# Shaping a nanobody against phosphocarrier protein NPr

The target is phosphocarrier protein NPr from Rhodobacterales.

Target sequence: MATRTLEIVNEKGLHARASAKFAETVERFDAAATVRRDGLQAAGDSIMGLLMLAAARGTKIDVETTGPEAEPLMQALADLIGDFFGEGM

Starting nanobody, numbered sequentially along the chain: EVQLVESGGGLVQPGGSLRLSCAASGFNIGNYLMSWVRQAPGKGLEWVAVISEGGRTTDYVDSVKGRFTISRDNAKKSLYLQMNSLRAEDTAVYYCARISPDGTSLSDGGFDVRGQGTLVTVSS

A model of the two together, with the target as the first chain:
């Protein structure tokens, strides 16, 4: 199990395309993610759940990963967010 | 002109199946997440399913998980909803919807284009 607070840094935030990339990343690992913001919670593989967190640029989200590949998943999610969800800004 | 046109609705008995289609024109469907939403008589809009641009990732409202399958064929500019094990509560007008790339929540109007709808009636 791994737990980190990550900051949303891309201009559009955790919008539809970003949420889909997040969910897709989670599905590539033998692990699960739970994402929390301000008392809201979503499964990391749920596009609609992630969208409903409404995490804009500058928002901090609490991510918990569990399972055999929890640590590599956490690193991949941190890298994805830090790379602006591949959006270049 | 951007258009979405739904088809495939009809009257079906409980336990039956229908396949809805959505024809897109005027834009590259492959650049957008797409969704099916529905509106039951006298009720508000409810999202049903969503699918990513390439079709690798999907999500569903809990009430349809295991029964409905969203799919897309970007080359044919088409979106589909296979509905199995239909129940009376699935009766609604079903709309094909394009999700705004900038949308952060469906509750704030994250759909920027929607079709005219196709009626599905599940009744014995």
């Amino acid at each position: 199990m791994a737990t980190r607070t990550l900051e949303i840094v891309n201009e559009k935030g955790l919008h539809a395309r970003a949420s889909a990339k997040f969910a897709e990343t989670v599905e590539r690992f033998d692990a699960a993610a739970t994402v929390r913001r301000d008392g809201l919670q979503a499964a990391g593989d749920s596009i609609m759940g992630l969208l409903m967190l409404a995490a804009a640029r500058g928002t901090k989200i609490d991510v918990e990963t569990t399972g055999p590949e929890a640590e590599p998943l956490m690193q991949a999610l941190a890298d994805l967010i830090g790379d602006f969800f591949g959006e270049g800004m | 002109e951007v258009q979405l046109v739904e088809s495939g609705g009809g009257l079906v008995q409980p336990g039956g199946s229908l396949r809805l289609s959505c024809a897109a024109s005027g834009f590259n469907i492959g650049n957008y997440l797409m969704s099916w939403v529905r509106q039951a008589p006298g009720k508000g809009l409810e999202w049903v399913a969503v699918i990513s641009e390439g079709g690798r990732t999907t999500d569903y409202v809990d009430s349809v998980k295991g029964r409905f399958t969203i799919s897309r064929d970007n080359a044919k500019k088409s979106l589909y909803l296979q509905m199995n094990s239909l129940r009376a509560e699935d009766t609604a007008v079903y709309y094909c919807a394009r999700i705004s790339p900038d949308g952060t929540s469906l509750s704030d109007g994250g759909f920027d284009v929607r079709g005219q709808g196709t009626l599905v009636t599940v009744s014995s």

All structures and binding effects here are computed predictions, not measurements.

## 1. Gain, loss or no change from S52Y+P101I?

A large predicted loss, so the starting design remains the reference, the best design so far and the base for the next round. Binder Ser52 in CDR2 grazes target Ala20, while binder Pro101 in CDR3 brushes target His15 and Arg17. The variant has no reliable docked structure. Added bulk may be the problem, but neither substitution can be singled out.

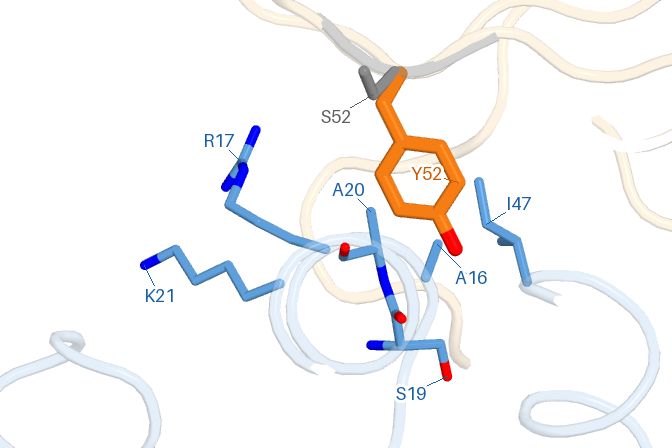
S52Y overlaid on the reference pose near target Arg17 and Ala20, with the old side chain gray, the new one orange and target residues blue. These views use one predicted model apiece and draw its polar contacts as dashes; the text counts only contacts that most of the models share.

## 2. Does V50F+D59Y help or hurt binding?

It hurts predicted binding badly. In the binder's CDR2, Val50 rests against target Ile47 and Met48, and binder Asp59 hydrogen-bonds to target Ser46 and the Met48 backbone. The variant cannot be placed with confidence, perhaps because two aromatic rings overfill this patch.

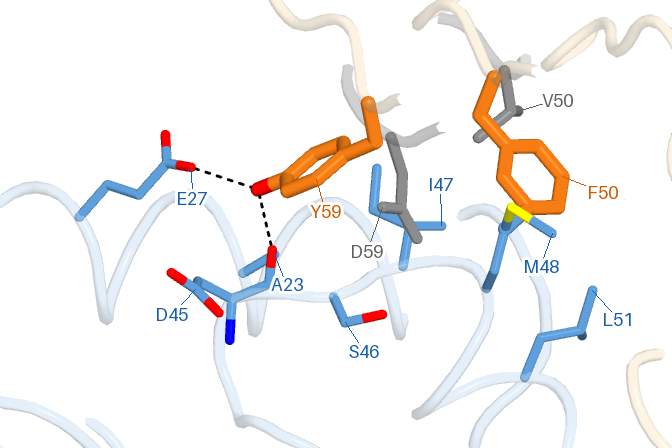
V50F+D59Y near target Ser46, Ile47 and Met48.

## 3. If only improvements are worth keeping, does G54S+P101E qualify?

It qualifies: predicted binding rises, and this becomes the reference. Binder position 54 in CDR2 makes no lasting contact before or after. Where proline only skimmed the surface, Glu101 forms salt bridges with target Lys12 and Arg17. Meanwhile, binder Asp102 loses its hold on target Lys12, and binder Gly103 loses its backbone hydrogen bond to target Ala16. An acid between two positive side chains plausibly explains the gain, though the substitutions are not tested separately.

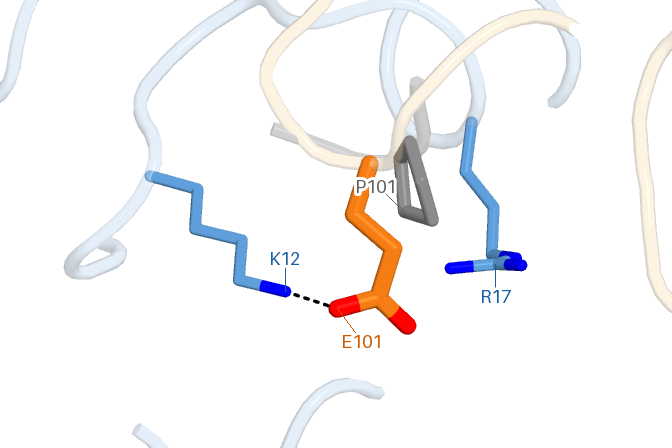
P101E with target Lys12 and Arg17.

## 4. Good or bad for binding: N31S+F111Y?

Neither: predicted binding is about level, and the reference stays. Binder residue 31 in CDR1 keeps its backbone hydrogen bond to target Arg17, which needs no particular side chain. In CDR3, neither ring at 111 steadily engages the target. Binder Asp102 and Thr104 regain contact with target Lys12 and His15, respectively, without evident benefit.

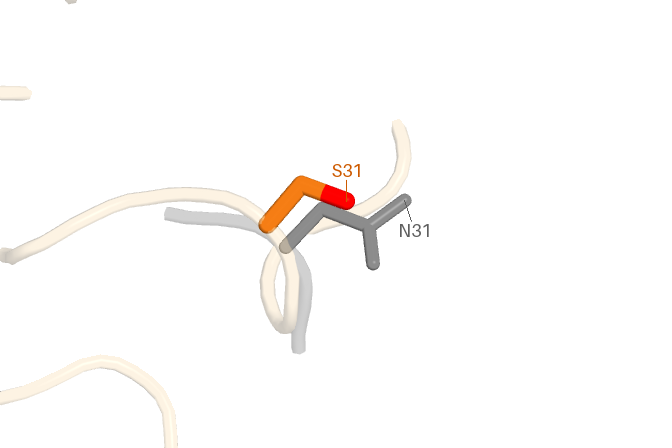
N31S, with no target residue close enough to draw.

## 5. Is T57V+G103A+D108E a gain, a loss or no change?

A predicted gain, and all three substitutions carry forward. Binder Thr57 in CDR2 leaned on target Ile47 alone, whereas valine, similar in shape but nonpolar, also meets target Ala23 and Glu24. In CDR3, Ala103 adds glancing contacts with target His15 and Leu51, while position 108 stays uninvolved. Binder Ser52 gains a hydrogen bond to target Glu24, and binder Asp59 stops packing against target Ile47. Broader packing at 57 is a reasonable explanation, but the credit belongs to the set.

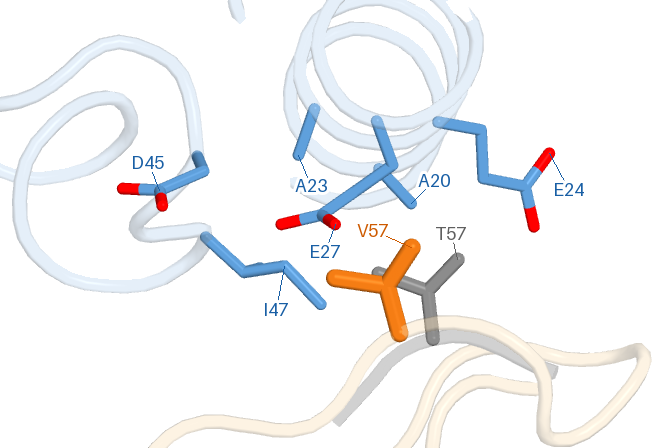
T57V among target Ala23, Glu24 and Ile47.

## 6. Does N31S+G109A hurt or help?

It helps in the prediction, and the pair joins the reference. Binder Ser31 again preserves the backbone bond to target Arg17, and CDR3 position 109 has no stable contact either way. The contacts do not explain this gain.

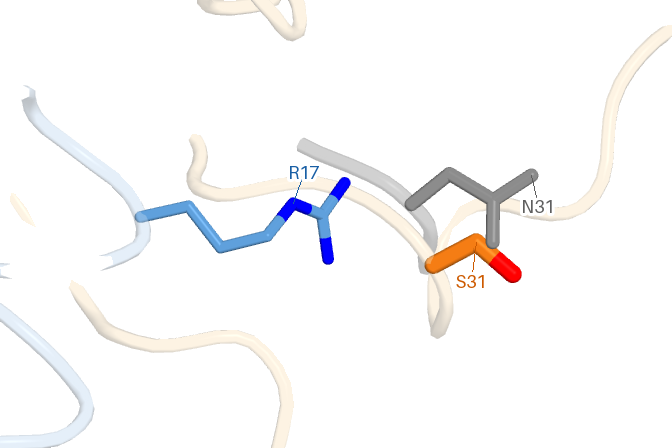
N31S beside target Arg17.

## 7. On a budget that covers only better binders, does V50L qualify?

It doesn't; predicted binding goes down. Leucine sits against target Ile47 as valine did. Target Arg17 gains a salt bridge with binder Glu101 but loses its packing against binder Leu33. The longer side chain may nudge the interface out of its preferred fit.

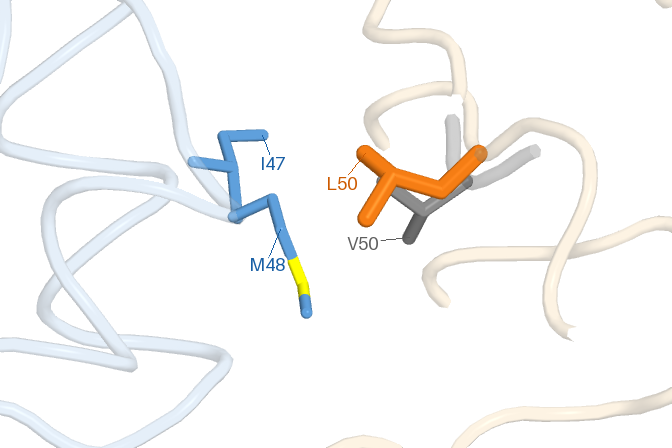
V50L next to target Ile47 and Met48.

## 8. Is V50F+D59N good or bad for binding?

Bad, by a wide predicted margin. Binder Phe50 still meets target Ile47. Binder Asn59 bonds to the target backbone at Asp45, Ile47 and Met48, but lacks aspartate's hydrogen bond to target Ser46. Binder Glu101 gains contacts, while Leu33 again parts from target Arg17. Extra bulk at 50, the missing charge at 59 or both could be responsible.

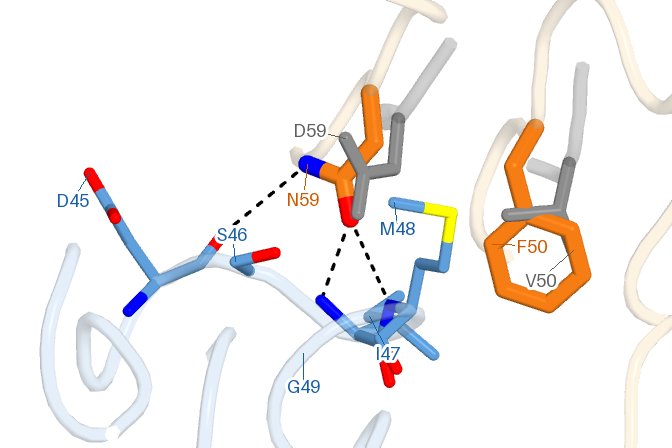
V50F+D59N along the target stretch from Asp45 to Gly49.

## 9. Gain, loss or no change from S105G?

A predicted loss. This CDR3 position only brushes target Leu51, as serine or glycine. Some contacts appear elsewhere, but binder Leu33 leaves target Arg17, and binder Ser54 drops a hydrogen bond that it makes to target Glu24 in the current reference. Glycine may loosen the loop, though the local contacts offer no explanation.

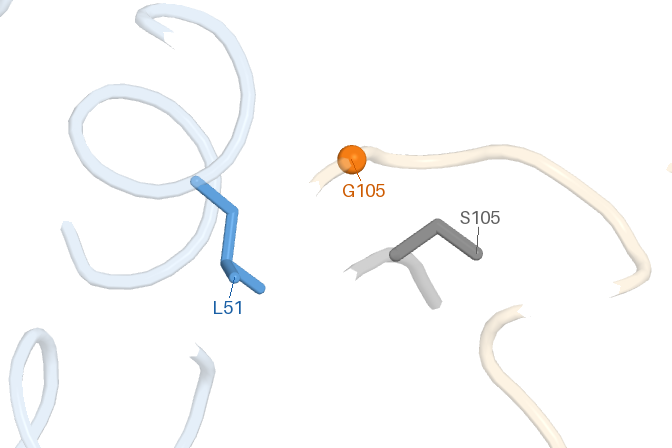
S105G near target Leu51.

## 10. Does V50W+S52K+A103R help or hurt?

It hurts severely in the prediction, leaving no trustworthy pose. In the reference, binder Val50 touches target Ile47, binder Ser52 bonds to target Glu24, and binder Ala103 pairs backbone to backbone with target Ala16. All three are small, so their large replacements probably crowd the interface.

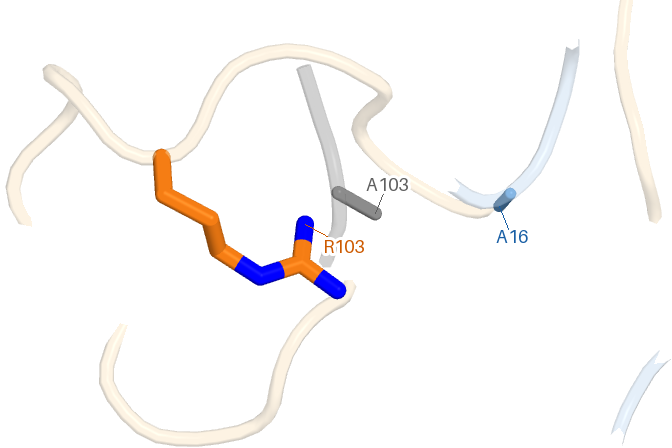
A103R overlaid on the reference pose beside target Ala16.

## 11. If stronger binding is the requirement, does D59Q+E101Q+A103W qualify?

It doesn't; computed binding falls steeply. Binder Gln59 keeps aspartate's hydrogen-bond partners, Gln101 lies against target Arg17, and binder Trp103 adds packing with target Met48 and Leu51. However, binder Leu33 and Val50 each lose a contact, and binder Arg56 comes close to the similarly charged target Arg28. Removing two acids and disturbing the existing fit may outweigh the new contacts.

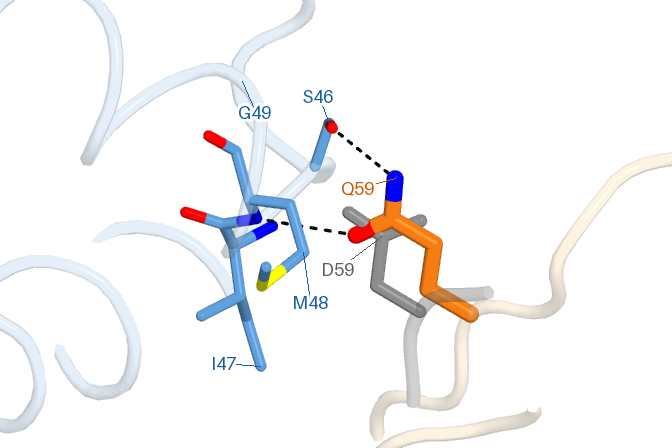
D59Q with target Ser46, Ile47 and Met48.

## 12. Good or bad for binding: L33W+D59Y?

Very bad, by prediction, and no dependable complex emerges. Binder Leu33 in CDR1 nestles among target Ala16, Arg17, Ala20 and Ile47. Binder Asp59 bonds to target Ser46 and the backbone of Ile47 and Met48, at the start of a helix, where exposed NH groups typically welcome a negative charge. Either site could plausibly reject a large ring.

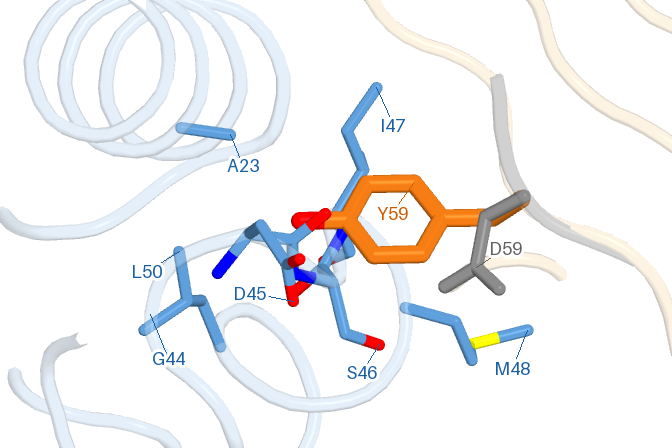
D59Y overlaid on the reference pose near target Ser46, Ile47 and Met48.

## 13. Is L33W alone a gain, a loss or no change?

A large predicted loss, again without a credible pose. This round shows that tryptophan at binder position 33 is enough to do the damage. Leucine fits between two helical parts of the target, around Ala20 and Ile47, where a rigid indole probably lacks room.

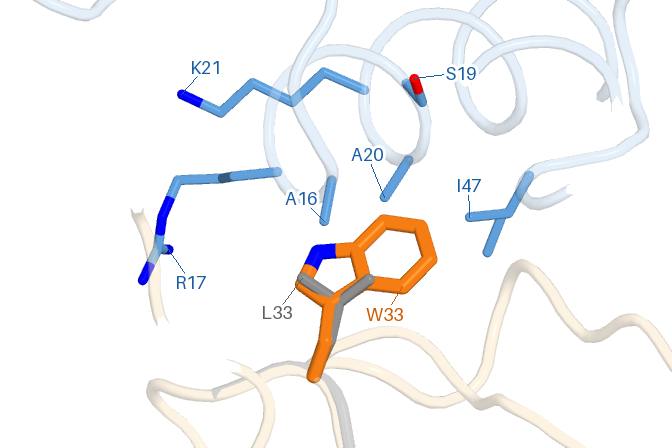
L33W overlaid on the reference pose among target Ala16, Arg17, Ala20 and Ile47.

## 14. Does E53R+L106V hurt or help?

It hurts predicted binding greatly. Binder Glu53 in CDR2 forms a salt bridge with target Arg17, and arginine turns that into two neighboring positive charges. In CDR3, Val106 keeps leucine's contacts with target Met48 and Leu51. Binder Glu101 picks up a bridge to target Arg17, while binder Ser54 loses target Glu24. Charge repulsion is the likelier cause, although it is not isolated.

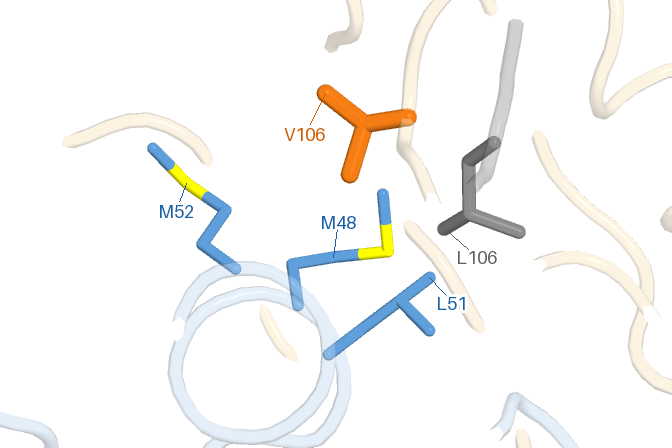
L106V beside target Met48, Leu51 and Met52.

## 15. With room only for improvements, does S31T+D59R qualify?

It doesn't; predicted binding drops sharply, and the variant's placement is uncertain. Threonine could in principle keep the backbone bond from binder residue 31 to target Arg17. Suspicion falls more on binder Arg59, whose long, positive side chain cannot accept hydrogen bonds as aspartate does.

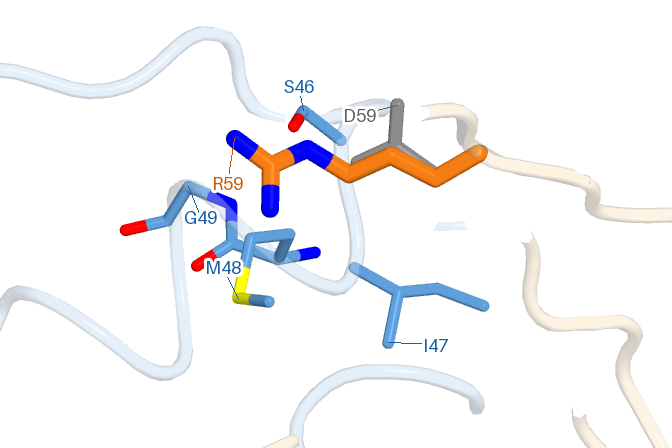
D59R overlaid on the reference pose near target Ser46, Ile47 and Met48.

## 16. Is S52L+D59Y+A103Q good or bad for binding?

Bad, with a large predicted drop and no convincing bound structure. Leucine cannot reproduce the hydrogen bond from binder Ser52 to target Glu24, and tyrosine removes the acid facing target Ser46. Glutamine adds bulk where the binder backbone meets target Ala16. Any of these could contribute.

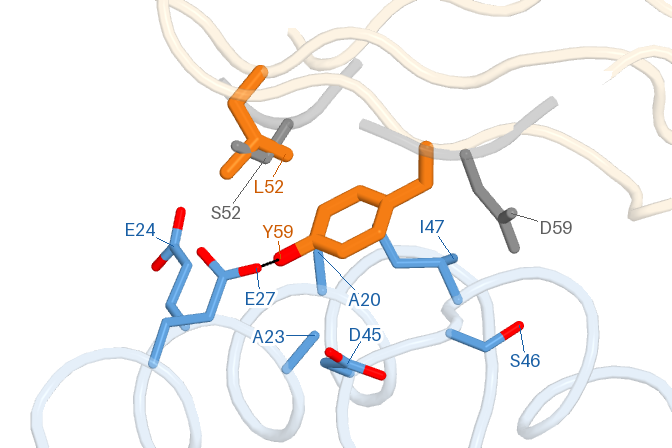
S52L+D59Y with target Ala20, Glu24, Ser46 and Ile47.

## 17. Gain, loss or no change from I99V?

A predicted gain, making this the new reference. Binder residue 99 in CDR3 lightly touches target Ala16 both before and after. A smaller side chain might let the loop settle better, but the contacts reveal no cause.

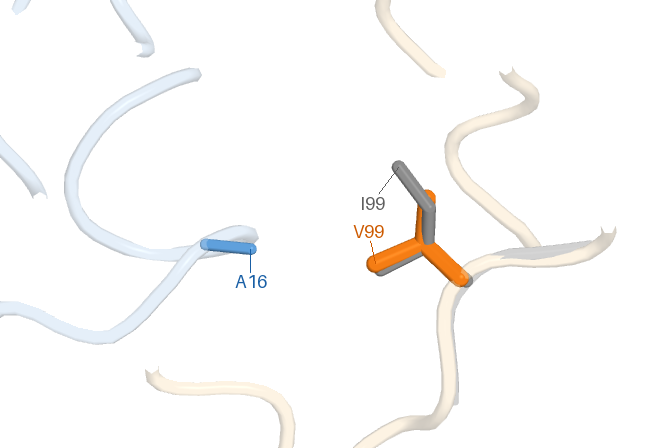
I99V near target Ala16.

## What NPr wants from a binder

The best design overall: EVQLVESGGGLVQPGGSLRLSCAASGFNIGSYLMSWVRQAPGKGLEWVAVISESGRVTDYVDSVKGRFTISRDNAKKSLYLQMNSLRAEDTAVYYCARVSEDATSLSEAGFDVRGQGTLVTVSS

It carries N31S+G54S+T57V+I99V+P101E+G103A+D108E+G109A. Its interface is confidently modelled, and it is predicted to bind far better than the starting nanobody.

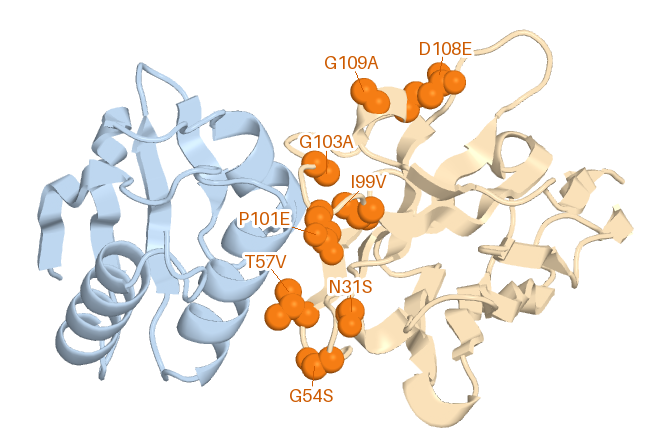
The whole final complex, with the target pale blue, the binder pale orange and side chains that differ from the start as orange spheres.

The predictions favor modest nonpolar side chains around target Ile47, supplied by binder Leu33, Val50 and Val57. Alongside them, the binder's framework Trp47 covers target Met48, and binder Leu106 covers target Met48 and Leu51.

They also favor well-placed acids. Binder Asp59 holds target Ser46 and the adjoining helix backbone, while binder Glu53 and Asp102 pair with target Arg17 and Lys12, respectively. Binder Glu101 ends up resting against target Arg17, although its salt bridges come and go. Small residues complete the fit: binder Ser52 and Ser54 hydrogen-bond to target Glu24, and binder Ser31 and Ala103 use their backbones to reach target Arg17 and Ala16.

On the binder, the predictions argue against tryptophan at 33, anything larger than valine at 50, and glycine at 105. Replacing Asp59, reversing the charge at 53, or placing large residues at 52 or 103 also looks unfavorable, though those changes appear only alongside other substitutions.